A two-helix minibinder for a Neocallimastigaceae gelsolin-like domain-containing protein

The chemical problem at this site was to cover a broad hydrophobic surface while accommodating its polar border. The target, a gelsolin-like domain-containing protein from Neocallimastigaceae, presented strands rich in methionine, leucine and aromatic residues, flanked by loops bearing lysines and backbone hydrogen-bonding groups. A 94-residue minibinder lay against it with two helices. All structures and effects described here were computed, and none was measured by experiment.

Target sequence: MESVTNYNEININNPSENNELKLNFVKPKINIYNHTEIFNDTDIIYYKIMILTDSVFVWIGSELVNERNNITHLNNLAMSMKTKFSPIPIVTTLLGNTLEEISEHMSSRLSTKYFKQVYVSYNINSNNPDISVFAERSLVKFLKTIL

Starting binder sequence: MSAEEIQREEDLEFLERIYNVLARTLERFERELEELEEELRRMERRRGERGEEEREELEILREILENLSEFIRALKEVIKGIEEIIEELKRRRS

A model of the two together, with the target as the first chain:
Amino acid sequence: MESVTNYNEININNPSENNELKLNFVKPKINIYNHTEIFNDTDIIYYKIMILTDSVFVWIGSELVNERNNITHLNNLAMSMKTKFSPIPIVTTLLGNTLEEISEHMSSRLSTKYFKQVYVSYNINSNNPDISVFAERSLVKFLKTIL
Amino acid sequence: MSAEEIQREEDLEFLERIYNVLARTLERFERELEELEEELRRMERRRGERGEEEREELEILREILENLSEFIRALKEVIKGIEEIIEELKRRRS
Repeated sequence: MESVTNYNEININNPSENNELKLNFVKPKINIYNHTEIFNDTDIIYYKIMILTDSVFVWIGSELVNERNNITHLNNLAMSMKTKFSPIPIVTTLLGNTLEEISEHMSSRLSTKYFKQVYVSYNINSNNPDISVFAERSLVKFLKTIL
Repeated sequence: MSAEEIQREEDLEFLERIYNVLARTLERFERELEELEEELRRMERRRGERGEEEREELEILREILENLSEFIRALKEVIKGIEEIIEELKRRRS
């Protein structure tokens, strides 16, 4: 089940307000997406995604279906971008002692795929090693609908 | 509070945490850039006194410095974009 917040819709049901607004200012586009997937009926995977001009931010977290703690932690953050000196993205850790290499490797793969600066914070704590593969595959599927 | 208002407050909290991380990172990168620039100046003063190995080291340092400069420029643009979004979400709060 997907959940998407769209900050950029104009309220068409109030046309007099829309007419006056066009004369004043251009509002910044806000591309923040909150997306959800379910893994094996056991884990709920949450995505918080922000799209900027040349950048994508992705936060990924999870909780068990029967243990809803609803806590959003930012414990790690990795960044990848291409430079003119390397065909492979340069990867760096911006925050924390991560779940080791997952945030870094995911950011590198996504930066290569989309030719963008990519920031990833991966925060899934699970004993099942397949969840990270599922999480990235589901993320890529969702990103195709918004990039 | 409506669901839309709750989501806006959660997004704001998330963005402010990202902003703080990026701002600290920018400070770190700017210090590293200053250190590399000073090292570059030291090596450039010596290059006429040393041979081929110093020329190669100098070129490597220049590439590192240029990569870091690109990161800093990109990071500044992202921080500015996030600030604009945070300000807009706060404006919509009132």

Edits were made only to the binder. Each variant was built on, and compared with, the best design so far, called the baseline.

1. The edits p.Arg17Gln and p.Leu75Met involved both helices. In helix 1, Arg17 had hydrogen-bonded to the backbone of target Thr72; in helix 2, Leu75 had grazed target Tyr119. The pair rendered the binder neither more nor less potent in predicted binding, and the baseline stood. Met75 packed against target Met79, while Gln17 only brushed target Thr72 and Leu74. New packing may have offset the lost hydrogen bond.

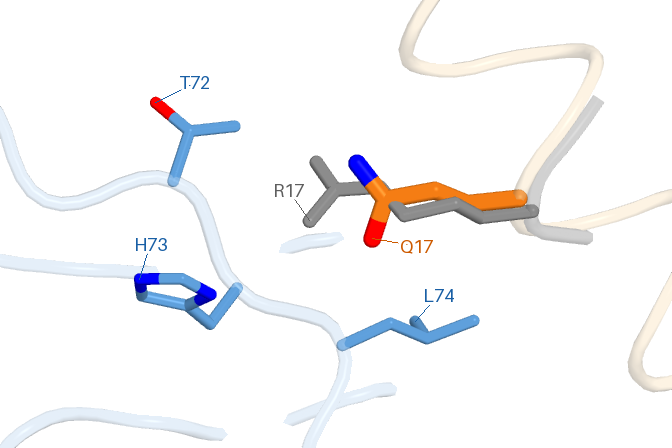
The p.Arg17Gln edit beside target Thr72, His73 and Leu74, with the old side chain gray, the new one orange and target residues blue. Dashes in these pictures mark polar contacts in a single prediction; the text follows the consensus of the predictions, so the two can differ.

2. In helix 2, p.Ser69Glu replaced a residue with no stable target contact, and p.Phe71Leu replaced a ring resting on target Met81 and Ile90. After these edits, the binder showed a predicted gain in affinity and became the baseline. Glu69 made no lasting contact, while Leu71 lay against target Met79 and Met81. A smaller aliphatic group may have fitted the methionines better, although glutamate could also have helped by favoring a helix.

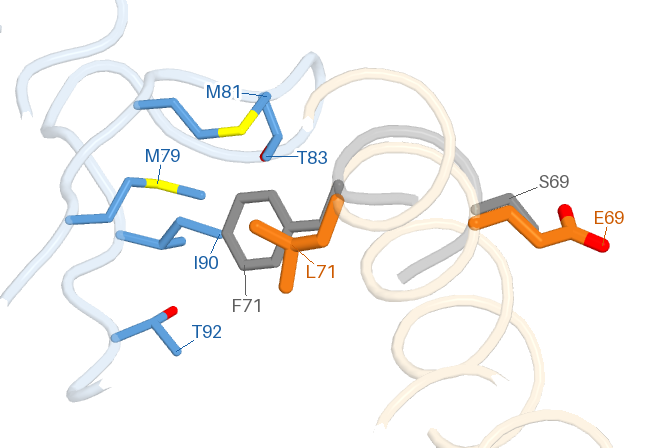
The p.Phe71Leu and p.Ser69Glu edits, with target Met79, Met81, Thr83, Ile90 and Thr92.

3. In helix 1, p.Phe14Trp enlarged a ring that had touched target Lys48 and Trp59, and p.Arg17Gln again replaced the partner of the target Thr72 backbone. With both applied, predicted binding was enhanced, and both were carried forward. Trp14 kept the old contacts and added target Ile49 and Met50. Gln17 packed against target Leu74 and hydrogen-bonded to its backbone. The broader indole plausibly covered more hydrophobic surface, but its contribution was not isolated.

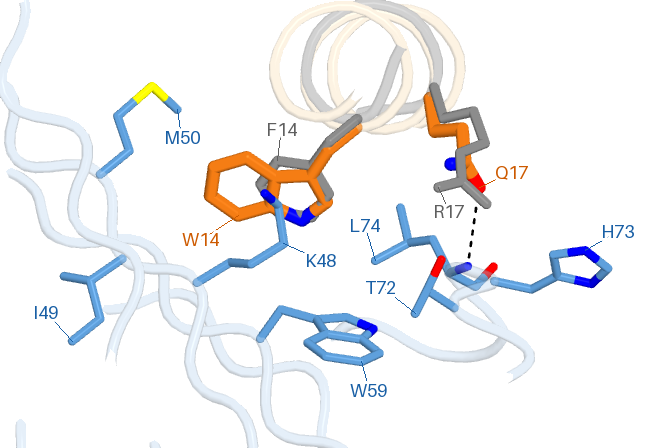
The p.Phe14Trp and p.Arg17Gln edits, with target Lys48, Ile49, Met50, Trp59, Thr72 and Leu74.

4. The edit p.Ile82Gln put an amide in helix 2, where isoleucine had contacted target Met50 and Phe57. Relative to the baseline, this variant was predicted to bind worse and was set aside. Gln82 retained Met50 but lost Phe57. Burying a polar group among nonpolar side chains probably cost hydration without compensation.

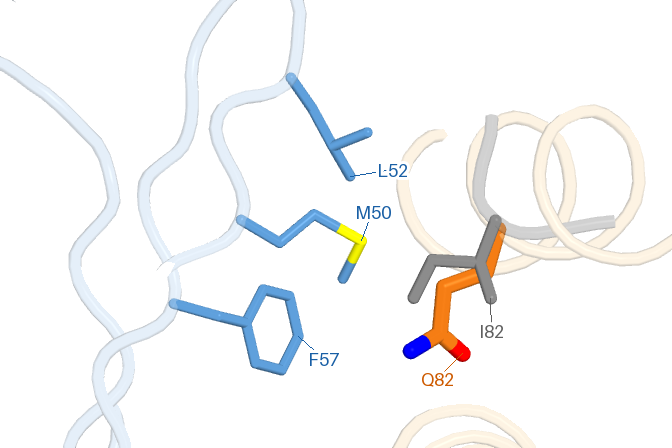
The p.Ile82Gln edit, with target Met50, Leu52 and Phe57.

5. The edit p.Val78Leu lengthened a helix 2 side chain that had rested on target Phe57 and Tyr119. In this variant, the modelled interaction was disfavored, and valine was kept. Leu78 touched target Leu52 and Tyr119 but left Phe57, as did binder Leu22. The extra bulk seemed to have rearranged a closely fitted core, so hydrophobicity alone was insufficient.

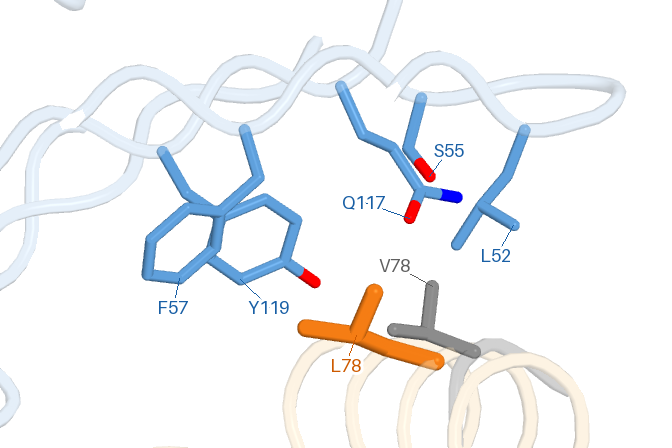
The p.Val78Leu edit, with target Leu52, Ser55, Phe57, Gln117 and Tyr119.

6. The edit p.Glu88Arg reversed a charge late in helix 2, where glutamate had lain against target Pro28 and Ile30. It was predicted to disfavor complex formation strongly and was dropped. Arg88 merely skimmed target Tyr7 and Asn8, and binder Leu89 also lost Ile30. Besides forfeiting that packing, a cation may have been poorly suited to a target loop carrying Lys27 and Lys29.

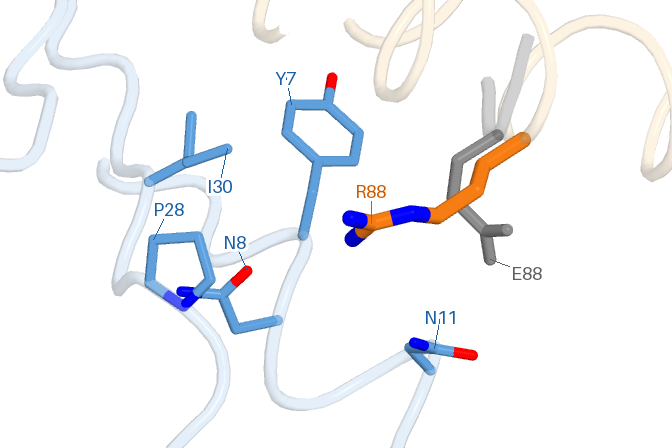
The p.Glu88Arg edit, with target Tyr7, Asn8, Asn11, Pro28 and Ile30.

7. The edit p.Gln17Phe replaced the glutamine that had packed against target Leu74 and bonded to its backbone. It rendered the binder less potent in predicted binding, so glutamine stayed. Phe17 preserved the packing but lost the hydrogen bond, and binder Asp11 lost its bond to target Asn34. A ring probably left the target's backbone without a polar partner.

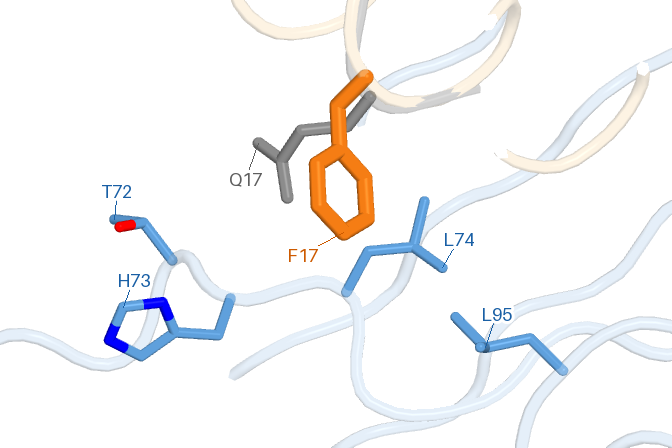
The p.Gln17Phe edit, with target Thr72, His73, Leu74 and Leu95.

8. The edit p.Gln17Glu exchanged the same amide, the partner of target Leu74, for a carboxylate. After it, the binder showed parity in computed affinity with the baseline, which was retained. Glu17 kept both kinds of contact with Leu74 and added a hydrogen bond to target His73. Hydrogen bonding apparently mattered more here than charge, although the extra bond brought no evident gain.

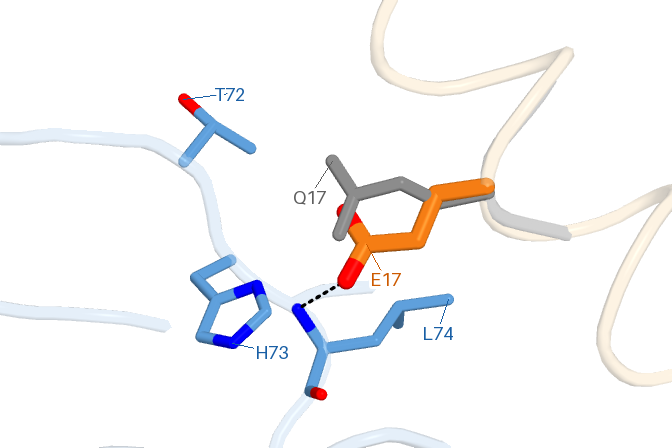
The p.Gln17Glu edit, with target Thr72, His73 and Leu74.

9. The edits p.Gln7Glu and p.Asp11Gln shifted an acid along helix 1. Gln7 had made only glancing contacts. Asp11 had hydrogen-bonded to target Tyr7 and Asn34, packed against Ile32 and formed a salt bridge with Lys48. With both edits applied, predicted binding was greatly reduced, and neither was kept. Glu7 only grazed Asn34, and Gln11 only grazed Ile32. Loss of the aspartate's network was the likeliest cause, and an acid one turn away did not rebuild it.

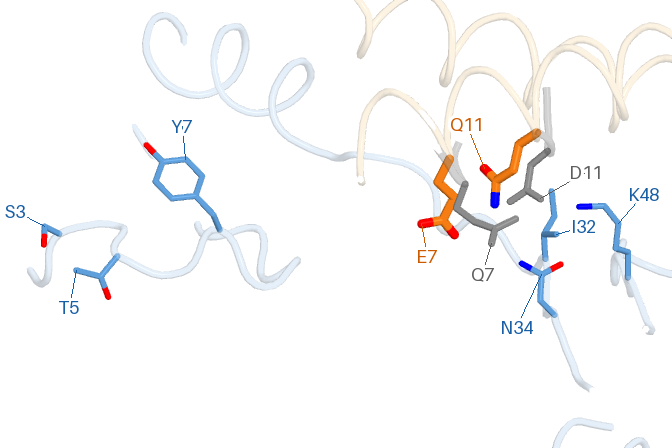
The p.Asp11Gln and p.Gln7Glu edits, with target Ser3, Thr5, Tyr7, Ile32, Asn34 and Lys48.

10. The edits p.Gln7Ala and p.Glu88Asp shortened the loosely engaged Gln7 and the glutamate resting on target Pro28 and Ile30. Relative to the baseline, the variant was expected to bind worse and was discarded. Ala7 brushed target Thr5 and Tyr7, Asp88 reached Ile30 but not Pro28, and binder Asp11 lost its bond to target Asn34. Glutamate's length may have mattered as well as its charge, though either edit could have been responsible.

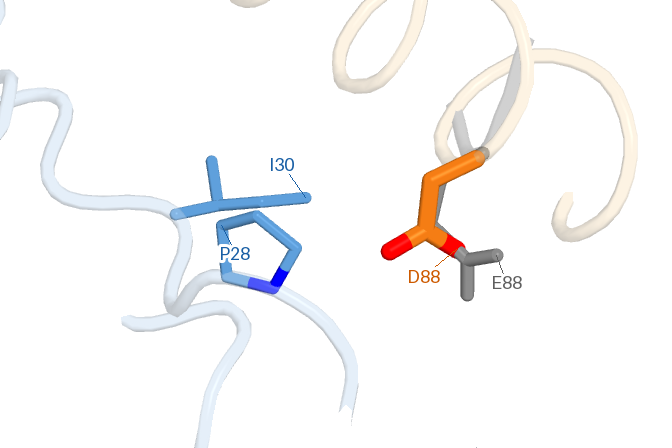
The p.Glu88Asp edit, with target Pro28 and Ile30.

11. The edits p.Glu10Trp and p.Asp11Tyr placed aromatic rings in helix 1. Glu10 had scarcely reached target Lys48, whereas Asp11 had engaged target Tyr7, Ile32, Asn34 and Lys48. In this variant, the predicted interaction was strongly disfavored, and the baseline stood. Trp10 packed against target Lys48 and Thr72 and hydrogen-bonded to the latter. Tyr11 kept Ile32 and Asn34 but lost the Tyr7 bond and the salt bridge. As in variant 9, removing the aspartate probably hurt, though crowding could have contributed.

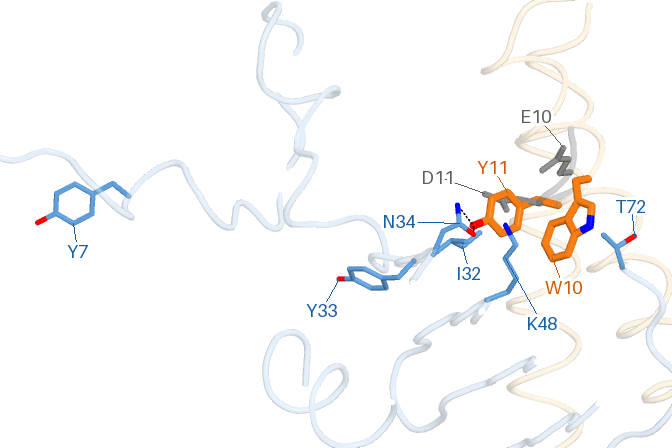
The p.Asp11Tyr and p.Glu10Trp edits, with target Tyr7, Ile32, Asn34, Lys48 and Thr72.

12. The edits p.Leu89Lys and p.Arg92Asn altered the end of helix 2. Leu89 had lain against target Tyr7 and Ile30, and Arg92 had bonded to the Tyr7 backbone. The pair was predicted to disfavor complex formation and was not retained. Lys89 only skimmed target Ile32, Asn92 had no stable partner, and binder Ile85 and Glu88 both lost Ile30. Without its nonpolar contact and backbone bond, this end of the helix presumably loosened.

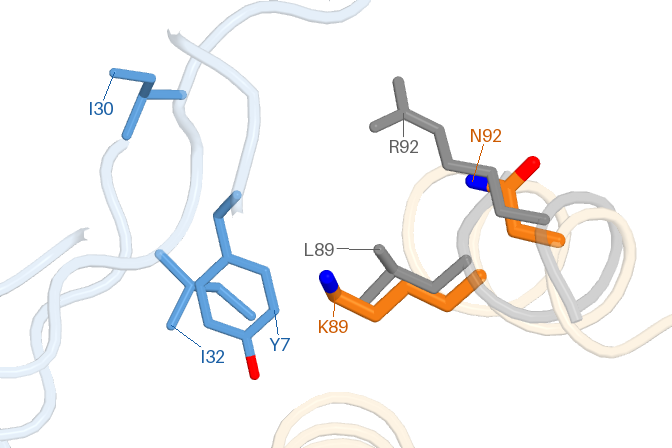
The p.Leu89Lys and p.Arg92Asn edits, with target Tyr7, Ile30 and Ile32.

13. The edit p.Thr25Ser removed a methyl group from a helix 1 residue that had only grazed target Leu94. It rendered the binder more potent in predicted binding and gave the new baseline. Ser25 hydrogen-bonded to the Leu94 backbone. Binder Phe29 also gained packing on Leu94 and binder Leu75 on target Tyr119, although binder Leu71 lost target Met81. The unbranched side chain probably positioned its hydroxyl more easily.

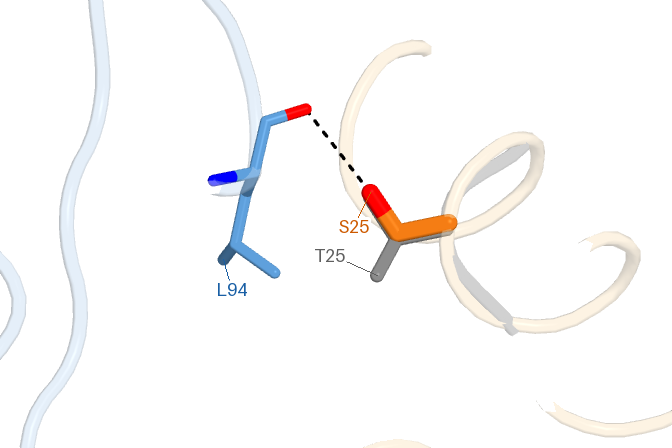
The p.Thr25Ser edit, with target Leu94.

14. The conservative edits p.Leu89Ile and p.Arg92Lys replaced the leucine on target Tyr7 and Ile30 and the arginine bonded to the Tyr7 backbone, which also lay near the like charge of target Lys27. After them, the binder showed a predicted loss in affinity, and the baseline was kept. Ile89 held only Tyr7, Lys92 made no lasting contact, and binder Glu88 lost target Pro28 and Ile30. Preserving hydrophobicity and charge seemed insufficient without the original side-chain shapes.

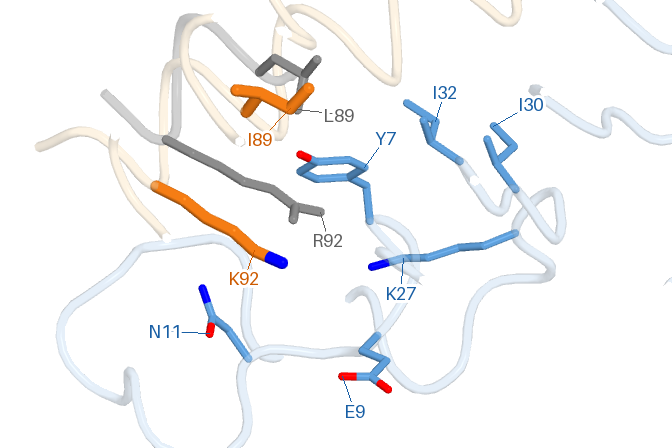
The p.Leu89Ile and p.Arg92Lys edits, with target Tyr7, Lys27, Ile30 and Ile32.

15. In helix 2, p.Leu71Met and p.Ile85Lys replaced residues resting on target Met79 and Ile30, respectively. With both applied, modelled binding was reduced, and neither was adopted. Met71 touched target Met79 and Met81, while Lys85 packed against target Tyr7, Ile30 and Ile32 and bonded to the Ile30 backbone. Binder Glu70 lost its hold on target Thr83 and Lys84, but the contacts did not clearly explain the result. Partly burying the lysine's charge may have been costly.

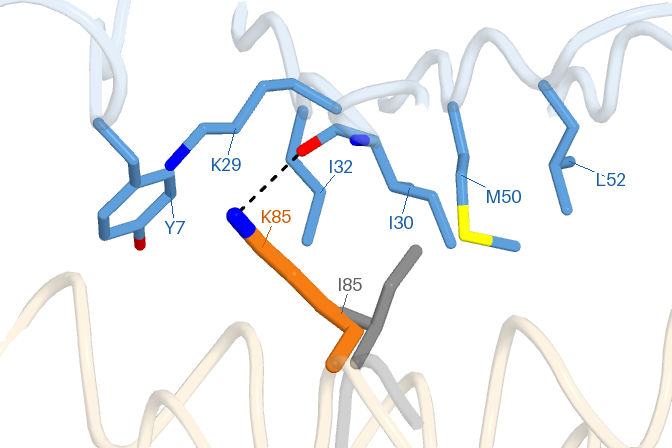
The p.Ile85Lys edit, with target Tyr7, Lys29, Ile30, Ile32, Met50 and Leu52.

16. The edit p.Glu10Ser shortened a helix 1 residue in marginal contact with target Lys48 and Asn70. Relative to the baseline, the variant was predicted to bind about equally well, and glutamate stayed. Ser10 hydrogen-bonded to Lys48. Such a peripheral bond, competing with water, was probably worth little.

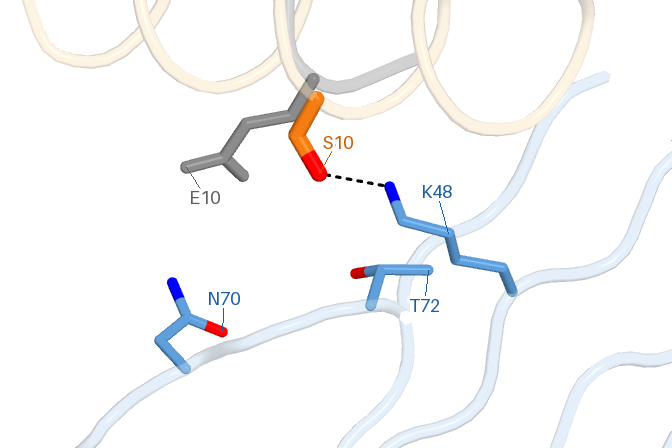
The p.Glu10Ser edit, with target Lys48, Asn70 and Thr72.

17. The edits p.Ser25Val and p.Asn67Phe made a polar residue in each helix nonpolar. Ser25 had bonded to the target Leu94 backbone, and Asn67 had bonded to and packed against target Thr83. In this variant, the predicted interaction was strongly disfavored, and the baseline stood. Val25 packed against Leu94, and Phe67 against target Thr83, Phe85 and Ile90, but both hydrogen bonds vanished. The added packing apparently failed to replace them; each edit's share remained unknown.

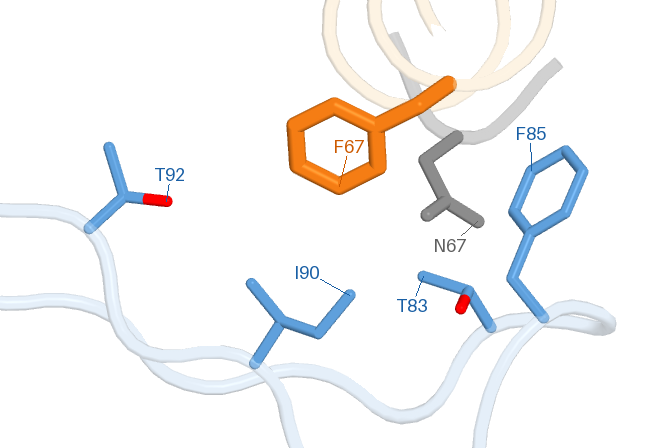
The p.Asn67Phe edit, with target Thr83, Phe85, Ile90 and Thr92.

The best design was variant 13, which carried p.Phe14Trp, p.Arg17Gln, p.Thr25Ser, p.Ser69Glu and p.Phe71Leu. It was predicted to bind far better than the starting design, and its interface was modelled with confidence.

Final binder sequence: MSAEEIQREEDLEWLEQIYNVLARSLERFERELEELEEELRRMERRRGERGEEEREELEILREILENLEELIRALKEVIKGIEEIIEELKRRRS

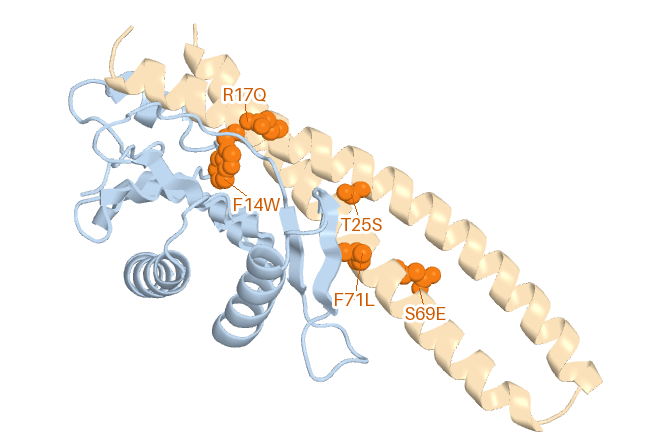
The final complex, with the target pale blue, the binder pale orange and side chains that differ from the start shown as orange spheres.

The predictions favored a closely fitted hydrophobic center, although several preferences rested on paired edits. In the binder, this meant a broad aromatic at 14 over target Lys48, Met50 and Trp59, compact valine at 78 and nonpolar isoleucine at 82 against target Phe57, and leucine at 71 against target Met79. Binder Ile85, Glu88 and Leu89 covered target Ile30.

At the border, the predictions favored precisely placed polar groups: aspartate at 11 for target Tyr7, Asn34 and Lys48; glutamine or glutamate at 17 for the target Leu74 backbone; serine at 25 for the target Leu94 backbone; asparagine at 67 for target Thr83; and arginine at 92 for the target Tyr7 backbone. They argued against extra bulk at 78, polar or charged groups at 82, 85 and 89, arginine at 88, and trading the border's hydrogen bonds for hydrophobic contact.